# Mutating a nanobody against a CENP-V/GFA domain protein

The target is a CENP-V/GFA domain-containing protein from Gammaproteobacteria.

Target sequence: MKGQCHCGNVKLEIPEVTETGTSCNCSVCSRYGAIWGYFTKADVTLTIGDGGLSSYCYGDKSISFNFCKVCGGLTHYSSTTHGAGERLAVNYRMFGPDVLEQIRIRHFDGAATWKYLD

Starting nanobody, numbered sequentially rather than by an antibody scheme: EVQLVESGGGLVQAGGSLRLFCAASGFTVSKANMAWLRQAPGKRREWVALILDSGIINYADSVKDRFTISRDNAKNTVSLQMNSLKPEDTAIYFCARAFSPDVDLWGQGTQVTVSS

Here is the predicted structure of the unmutated complex.
């Protein structure tokens, strides 16, 4: 399954669409409005064009949020060297409305209870 | 390098108390979501207590009002005060750093054994 930012500078390929995607209400995720699909770095093929990425790391800097440097689309986040993890989360908004309609969106309360609300 | 090191485990009689400590290196605990989890023999790891970077605290129902999670930002540590201990609290206790929806860094664990 293939997705990309609006301008095509950043392309993502995942092995399959997951049954669910996650909307987290924490301070950062709520401002981005992303719908997360969770994978490992080994599962996802990234193709980054000449425009490059812009990144945002906050807090303990364990996670890097990555944007297309040309169109500003938030394409994915990944563990940094400080994160010690293998996670790469794609933003399902990069895969278009048809893919979004296939997935069940779960709401995670990362801001308070640390639970899925369903 | 990032790591978590637990201490303070041991043997205690039912009704007693223990305080667990977790020393973090390579990152600042006040800027992270920090947790204690535990695993009893033959059981899955379960969440015990969580302190978010915002300061919001959550406890598992089974330990609510008996356990207290706290952090010491000057020492870069997280602790778990465990009161009114029961044999059912016997487990390996793990310090963890969390990023939604799960854990991204584990400590080695410390054994807590509560005798009747």
């Amino acid at each position: 399954m293939k997705g990309q930012c609006h301008c095509g500078n950043v392309k993502l390929e995942i092995p399959e669409v997951t049954e669910t995607g996650t909307s987290c209400n924490c301070s950062v995720c709520s401002r981005y409005g992303a719908i997360w699909g969770y994978f490992t770095k080994a599962d996802v093929t990234l193709t980054i064009g000449d425009g490059g990425l812009s990144s945002y790391c906050y807090g303990d800097k364990s996670i890097s949020f990555n944007f297309c440097k040309v169109c500003g689309g938030l394409t994915h986040y990944s563990s940094t060297t400080h994160g010690a993890g293998e996670r790469l989360a794609v933003n399902y908004r990069m895969f278009g409305p048809d893919v979004l309609e296939q997935i069940r969106i779960r709401h995670f309360d990362g801001a308070a209870t640390w639970k899925y609300l369903d | 390098e990032v790591q978590l090191v637990e201490s303070g485990g041991g043997l205690v009689q039912a009704g007693g108390s223990l305080r667990l400590f977790c020393a973090a290196s390579g990152f600042t605990v006040s800027k992270a979501n920090m947790a204690w989890l535990r695993q009893a023999p033959g059981k899955r790891r379960e969440w015990v207590a969580l302190i978010l970077d915002s300061g919001i605290i959550n406890y598992a129902d089974s330990v609510k009002d008996r356990f207290t999670i706290s952090r010491d930002n000057a020492k870069n540590t997280v602790s778990l005060q465990m009161n009114s201990l029961k044999p059912e609290d016997t487990a390996i206790y793990f310090c963890a750093r969390a990023f939604s929806p799960d854990v991204d860094l584990w400590g080695q664990g410390t054994q807590v054994t509560v005798s009747s």

Every structure and binding outcome here comes from computation, not from experiment.

## G26A, A32Y and L105N

Does this candidate enhance binding to the target? No, predicted binding falls sharply. In the starting design, CDR1's Ala32 rests against target Asp60, while binder Gly26 and Leu105 only graze the target. The candidate has no reliable pose. A tyrosine may be too large for the alanine's place, though any of the three mutations could be responsible.

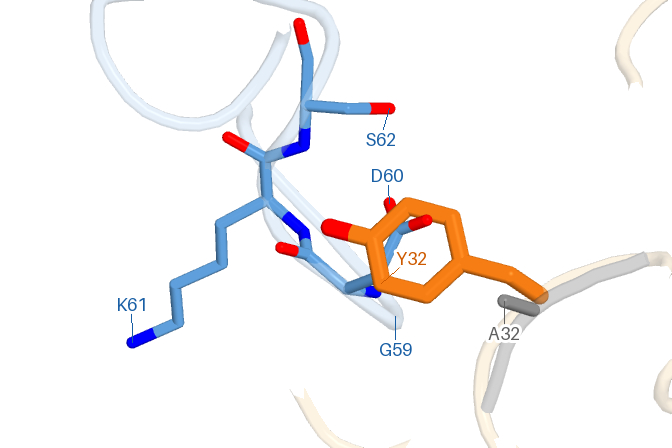
A32Y laid onto the earlier design's pose near target Asp60 and Ser62, with the old side chain gray, the new one orange and target residues blue. Dashes in these pictures mark polar contacts in a single prediction; a bond that most other predictions lack is treated as absent in the text.

## K31L and S100P

Consider this pair. Does it raise, lower or preserve binding? It preserves predicted binding, so the start remains the running best. Binder Leu31 keeps the lysine's contacts with target Gly59 and Asp60. In CDR3, Pro100 still lies against target Phe108 and Trp114, adding contact with Cys24 and a backbone hydrogen bond to Tyr77. These additions bring no net advantage.

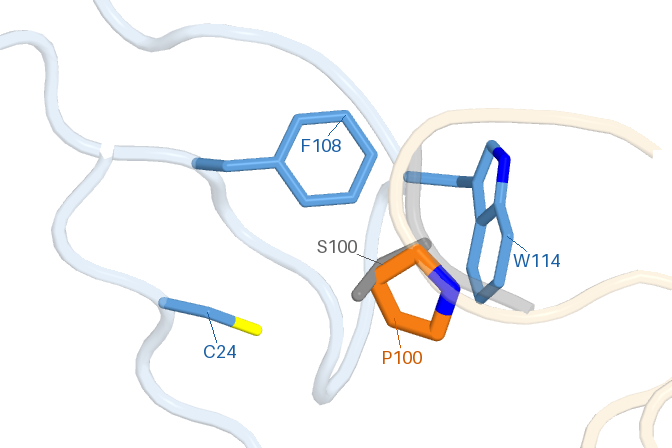
S100P beside target Cys24, Phe108 and Trp114.

## L52S, I56V and F99N

Would you say these mutations favour or disfavour binding? They strongly disfavour it in the prediction. CDR2's Leu52 touches target Ala112 and Trp114, binder Ile56 also meets Ala112, and CDR3's Phe99 lies against target Ile63 and Tyr77. No convincing complex emerges with the replacements, plausibly because three hydrophobic side chains shrink and two of them turn polar.

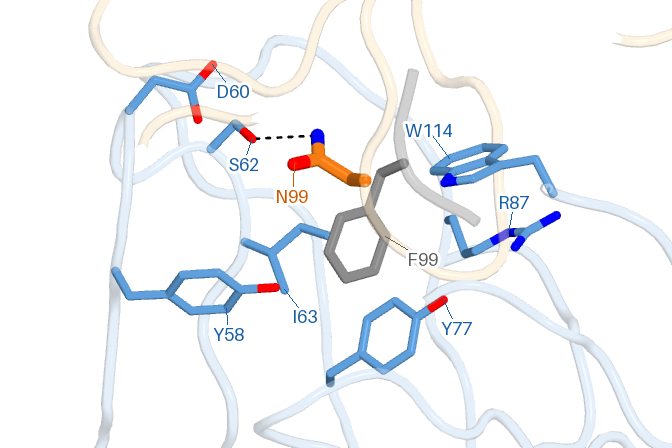
F99N among target residues including Ile63, Tyr77 and Arg87.

## A98K and S100P

Is it true, as my colleague thinks, that this candidate binds more poorly than the running best? Yes, it is predicted to bind far more poorly. CDR3's Ala98 sits against target Trp114 beforehand, and afterwards the binder cannot be placed with confidence. Since S100P is tolerated alongside K31L, suspicion falls on the long, charged lysine replacing a methyl group.

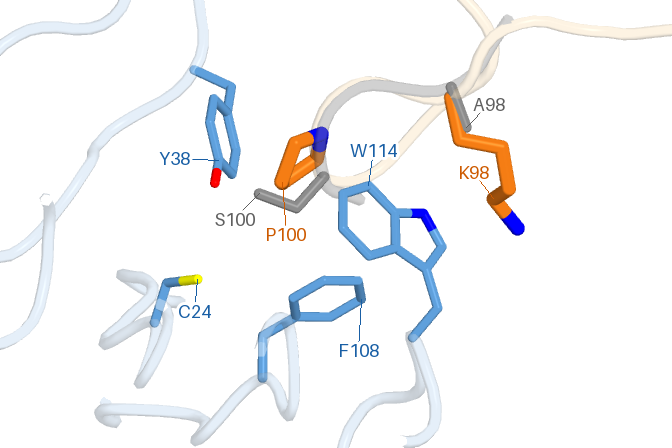
A98K and S100P with target Cys24, Tyr38, Phe108 and Trp114.

## F27L and L50R

Gain, loss or no change from this pair? A large predicted loss. CDR1's Phe27 leans on target Asp60 and CDR2's Leu50 on target Trp114, but the candidate offers no dependable pose for comparison. Arginine can stack on tryptophan, yet here it may crowd the ring or bury an unpaired charge. F27L could also contribute.

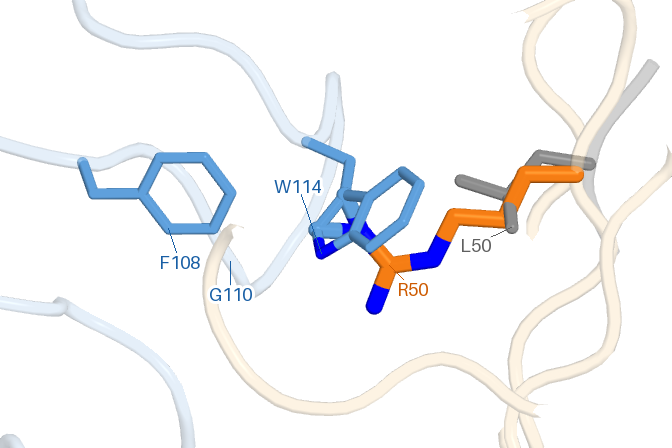
L50R near target Phe108, Gly110 and Trp114.

## D104A and L105I

Does this candidate bind more tightly than the running best? No, it is expected to bind less tightly. At the end of CDR3, Asp104 brushes target Ser62 and Ala84, whereas alanine holds no steady contact. Binder Ile105 settles against target Gly83. Elsewhere, binder Trp47 loses target Trp114 and binder Phe99 loses target Tyr77, which may outweigh the new contact.

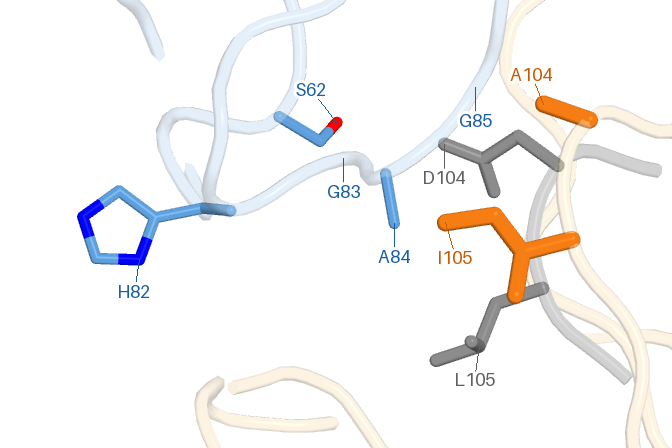
D104A and L105I near target Ser62, Gly83 and Ala84.

## N33G, L50M and R97L

Do these mutations enhance binding? No, they greatly reduce computed binding. CDR3's Arg97 forms a salt bridge with target Asp60 and a hydrogen bond to the backbone of target His82, and a leucine side chain can make neither. Binder Asn33 and Leu50 both touch target Trp114. Disturbing both regions may explain why no trustworthy pose results.

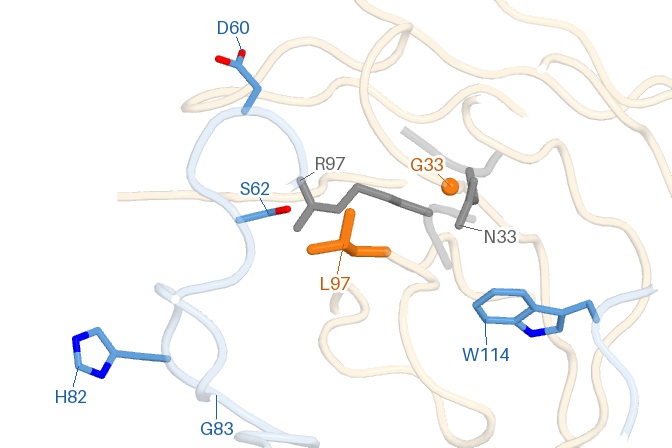
R97L and N33G with target Asp60, His82 and Trp114.

## K31G and S100H

Consider glycine at 31 with histidine at 100. Is binding raised, lowered or preserved? It is predicted to be preserved, and the running best stands. Binder Gly31 keeps the backbone hydrogen bond with target Asp60, which needs no side chain. Binder His100 reaches target Cys24, Cys29, Trp36 and Tyr77 and hydrogen bonds to Tyr38. Its neighbour Pro101, however, loses target Phe108 and Tyr116, so the changes may cancel.

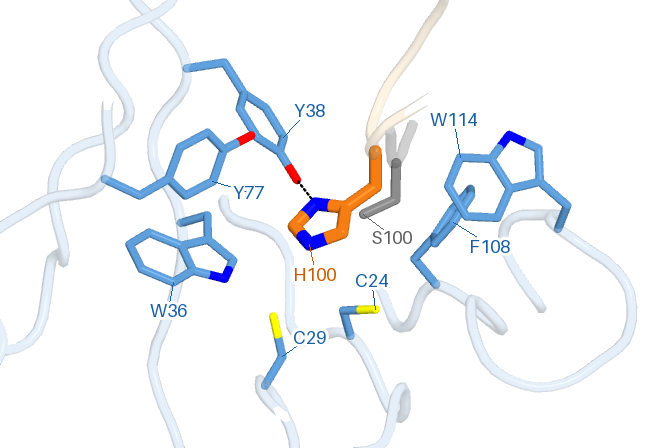
S100H among target residues including Cys24, Cys29, Trp36, Tyr38 and Tyr77.

## I56E and P101D

Do these two acidic residues favour or disfavour binding? They disfavour modelled binding. Binder Glu56 still touches target Ala112. Binder Asp101 keeps the proline's packing, adding a salt bridge with target Arg87 and a hydrogen bond to target Tyr116. But binder Asn33 and Ser100 both lose target Trp114, and Ser100 also loses target Phe108. The polar gains may not repay the lost packing and the cost of stripping water from a carboxylate.

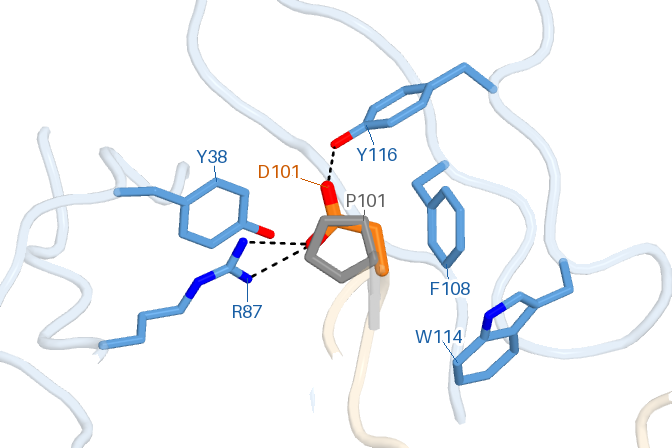
P101D with target Tyr38, Arg87, Phe108, Trp114 and Tyr116.

## S54N and P101F

My colleague expects this candidate to bind more poorly than the running best. Do you agree? The prediction does, by a wide margin. CDR2's Ser54 has no stable target contact, while CDR3's Pro101 nestles against target Tyr38, Phe108 and Tyr116. The candidate's placement is uncertain. Phenylalanine adds bulk and releases proline's backbone constraint, either of which could upset the loop, but S54N cannot be excluded.

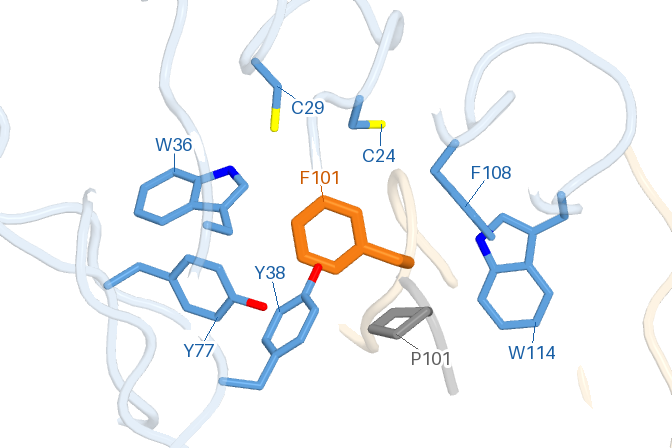
P101F among target residues including Trp36, Tyr38 and Phe108.

## K31N and S54N

Gain, loss or no change from two asparagines? A large loss in predicted binding. Binder Asn31 retains the contacts with target Gly59 and Asp60, backbone hydrogen bond included, and binder Asn54 just grazes target Ala111. The contacts do not explain this result. S54N has now appeared in two poor candidates, though never alone.

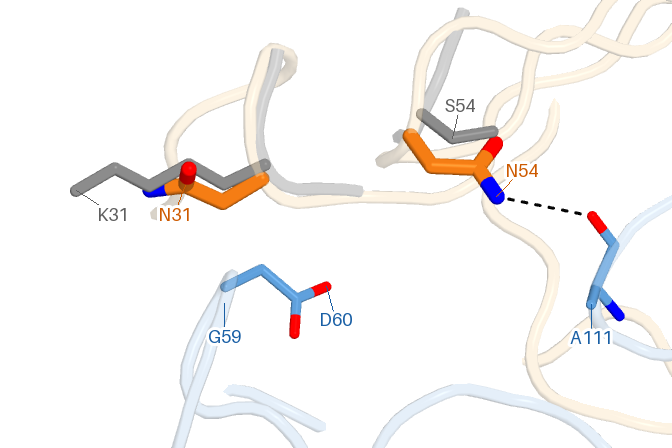
K31N and S54N with target Gly59, Asp60 and Ala111.

## P101E and D104S

Does this candidate hold the target more tightly than the running best? No, far less tightly, according to the prediction. Binder Pro101 lies against aromatic target side chains, whereas binder Asp104 hardly touches the target, and no credible pose remains once both change. A flexible, charged glutamate may suit that aromatic patch poorly, although its effect is not isolated.

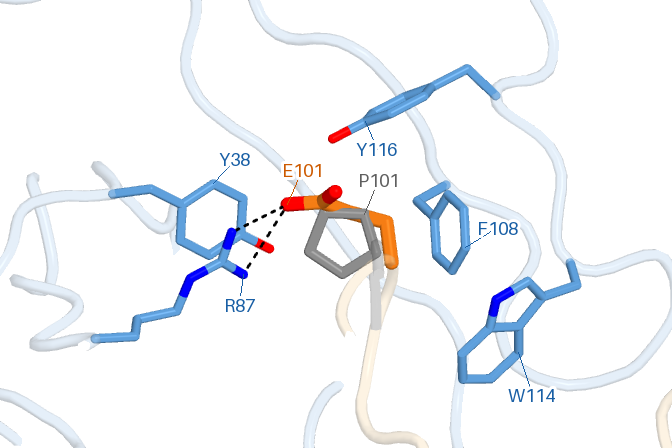
P101E near target Tyr38, Arg87, Phe108 and Tyr116.

## A32S and S100P

Does this pair enhance binding? No, it reduces predicted binding. Binder Ser32 trades the alanine's packing against target Asp60 for a hydrogen bond. Binder Pro100 touches target Phe108, Gly110 and Trp114, but lacks the backbone hydrogen bonds to Tyr77 and Arg87 that it makes alongside K31L. Perhaps the serine subtly alters how CDR3 sits. The starting design is still the running best.

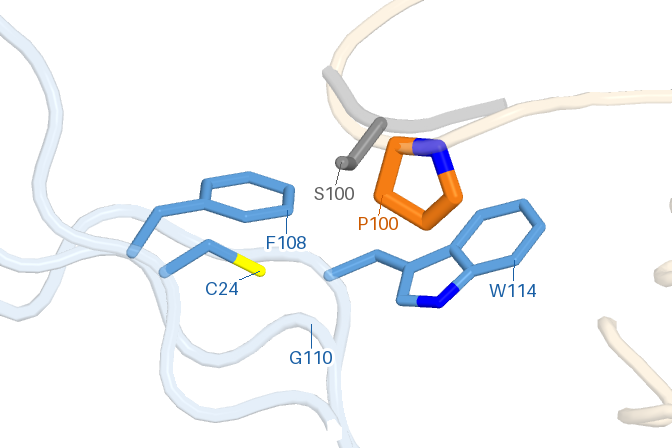
S100P with target Cys24, Phe108, Gly110 and Trp114.

## S100P, V103P and D104L

Consider these CDR3 mutations. Do they raise, lower or preserve binding? They raise predicted binding, and all three pass into the new running best. Where binder Asp104 only skims the surface, Leu104 packs against target Ile63 and Arg87. Leucine plausibly suits both, since arginine has a hydrocarbon stem beneath its charge.

Binder Pro100 contacts target Cys24, Phe108, Gly110 and Trp114, with backbone hydrogen bonds to Tyr77 and Arg87, while binder Pro103 scarcely reaches that arginine. Binder Phe99 gains target Phe65, and binder Arg97 adds a hydrogen bond to the backbone of target Asp60. This comparison alone cannot divide the credit.

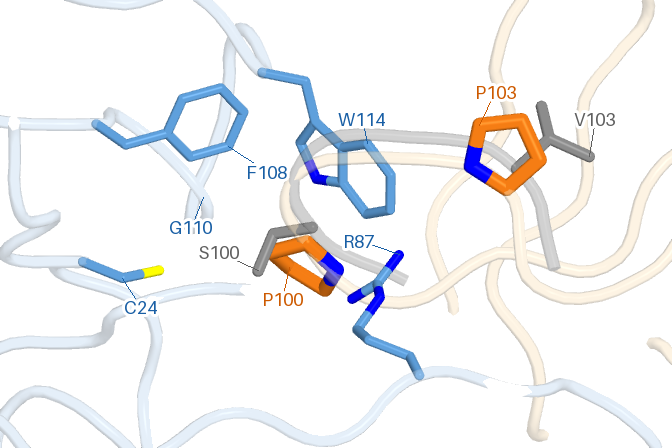
S100P and V103P with target Cys24, Arg87, Phe108, Gly110 and Trp114.

## K31L and P103V

Does leucine at 31, with valine restored at 103, favour or disfavour binding? It favours predicted binding, and this candidate becomes the running best. Binder Leu31 keeps the backbone hydrogen bond with target Asp60 and touches both Gly59 and Asp60, where the preceding design's lysine reaches only Asp60. Binder Val103, like the proline, merely brushes target Arg87. The benefit could come from CDR1 packing, a less constrained CDR3, or both.

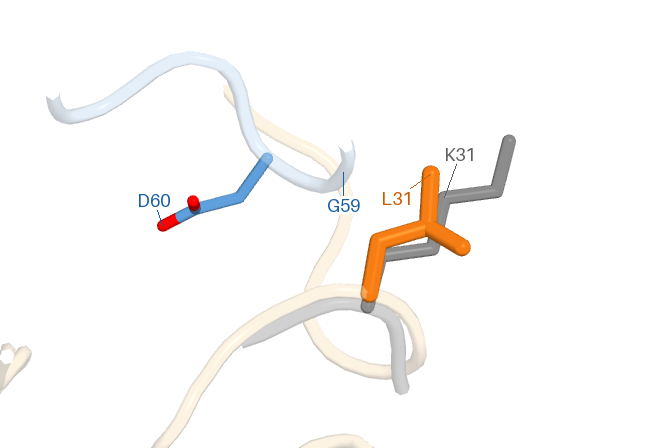
K31L beside target Gly59 and Asp60.

## F27Y and D102M

Is my colleague right that this candidate binds more poorly than the running best? Yes, its computed binding is much weaker. Binder residue 27 loses its faint touch on target Asp60. Binder Met102 lies against target Tyr38 and Arg87 but lacks Asp102's backbone hydrogen bond to that arginine. The pose shifts, with binder Leu31 losing its packing against target Gly59 and Asp60, and binder Trp47 losing target Trp114. Removing a negative charge near the arginine may contribute.

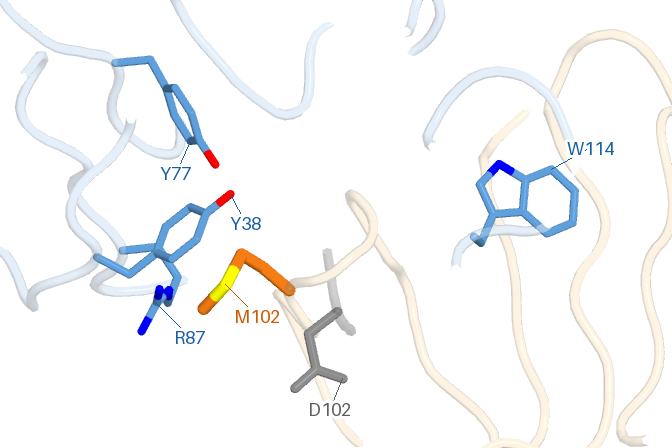
D102M with target Tyr38, Tyr77, Arg87 and Trp114.

## N33R and D53A

Gain, loss or no change here? A predicted loss, so neither mutation is kept. CDR1's Arg33 still meets target Trp114 and adds a hydrogen bond to target Tyr58, while CDR2's residue 53 gives up a slight contact with that tyrosine. Binder Pro100 loses target Gly110, but binder Pro101 gains target Tyr116. These mixed changes offer no clear explanation.

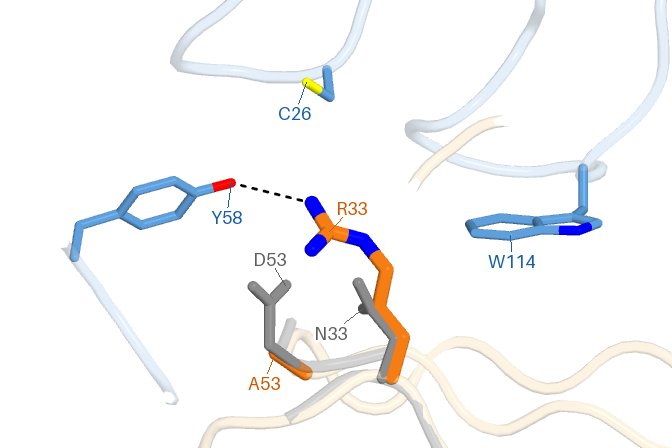
N33R and D53A near target Cys26, Tyr58 and Trp114.

## K31L, S100P and D104L together

The overall best design carries these three mutations: EVQLVESGGGLVQAGGSLRLFCAASGFTVSLANMAWLRQAPGKRREWVALILDSGIINYADSVKDRFTISRDNAKNTVSLQMNSLKPEDTAIYFCARAFPPDVLLWGQGTQVTVSS

It is predicted to bind far better than the start, with a confidently modelled interface. K31L and S100P together leave predicted binding about unchanged, and this design differs from that candidate only by D104L. Leu104 therefore makes the difference in this background, though it is never tested without Pro100.

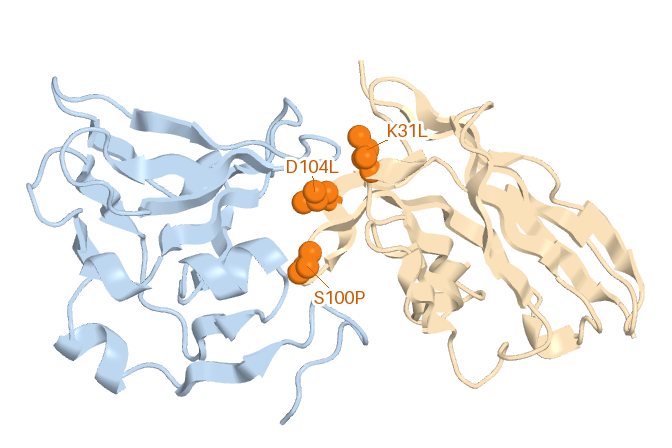
The whole final complex, with the target pale blue, the binder pale orange and the side chains changed by K31L, S100P and D104L as orange spheres.

So what does this target want from a binder? The predictions favour a largely nonpolar surround for target Trp114, supplied by binder Trp47, Leu50, Leu52, Ala98 and Pro100 together with Asn33. In CDR3 they favour aromatic Phe99 against target Ile63, Phe65 and Tyr77, compact Pro101 against target Tyr38 and Phe108, and hydrophobic Leu104 against target Ile63 and Arg87.

The favoured polar contacts are a salt bridge from binder Arg97 to target Asp60, a hydrogen bond from binder Asn58 to the backbone of target Ala112, and bonds from the CDR3 backbone to target Tyr77 and Arg87. Binder position 31 also bonds to target Asp60 through its backbone, and accommodates lysine, glycine or leucine.

The predictions argue against enlarging binder Ala32 or Ala98, putting polar side chains at the hydrophobic contacts, and replacing binder Arg97, Pro101, Asp102 or Ser54, although each warning rests on combined mutations. Above all, they favour adding contacts while keeping the existing packing around target Trp114 intact.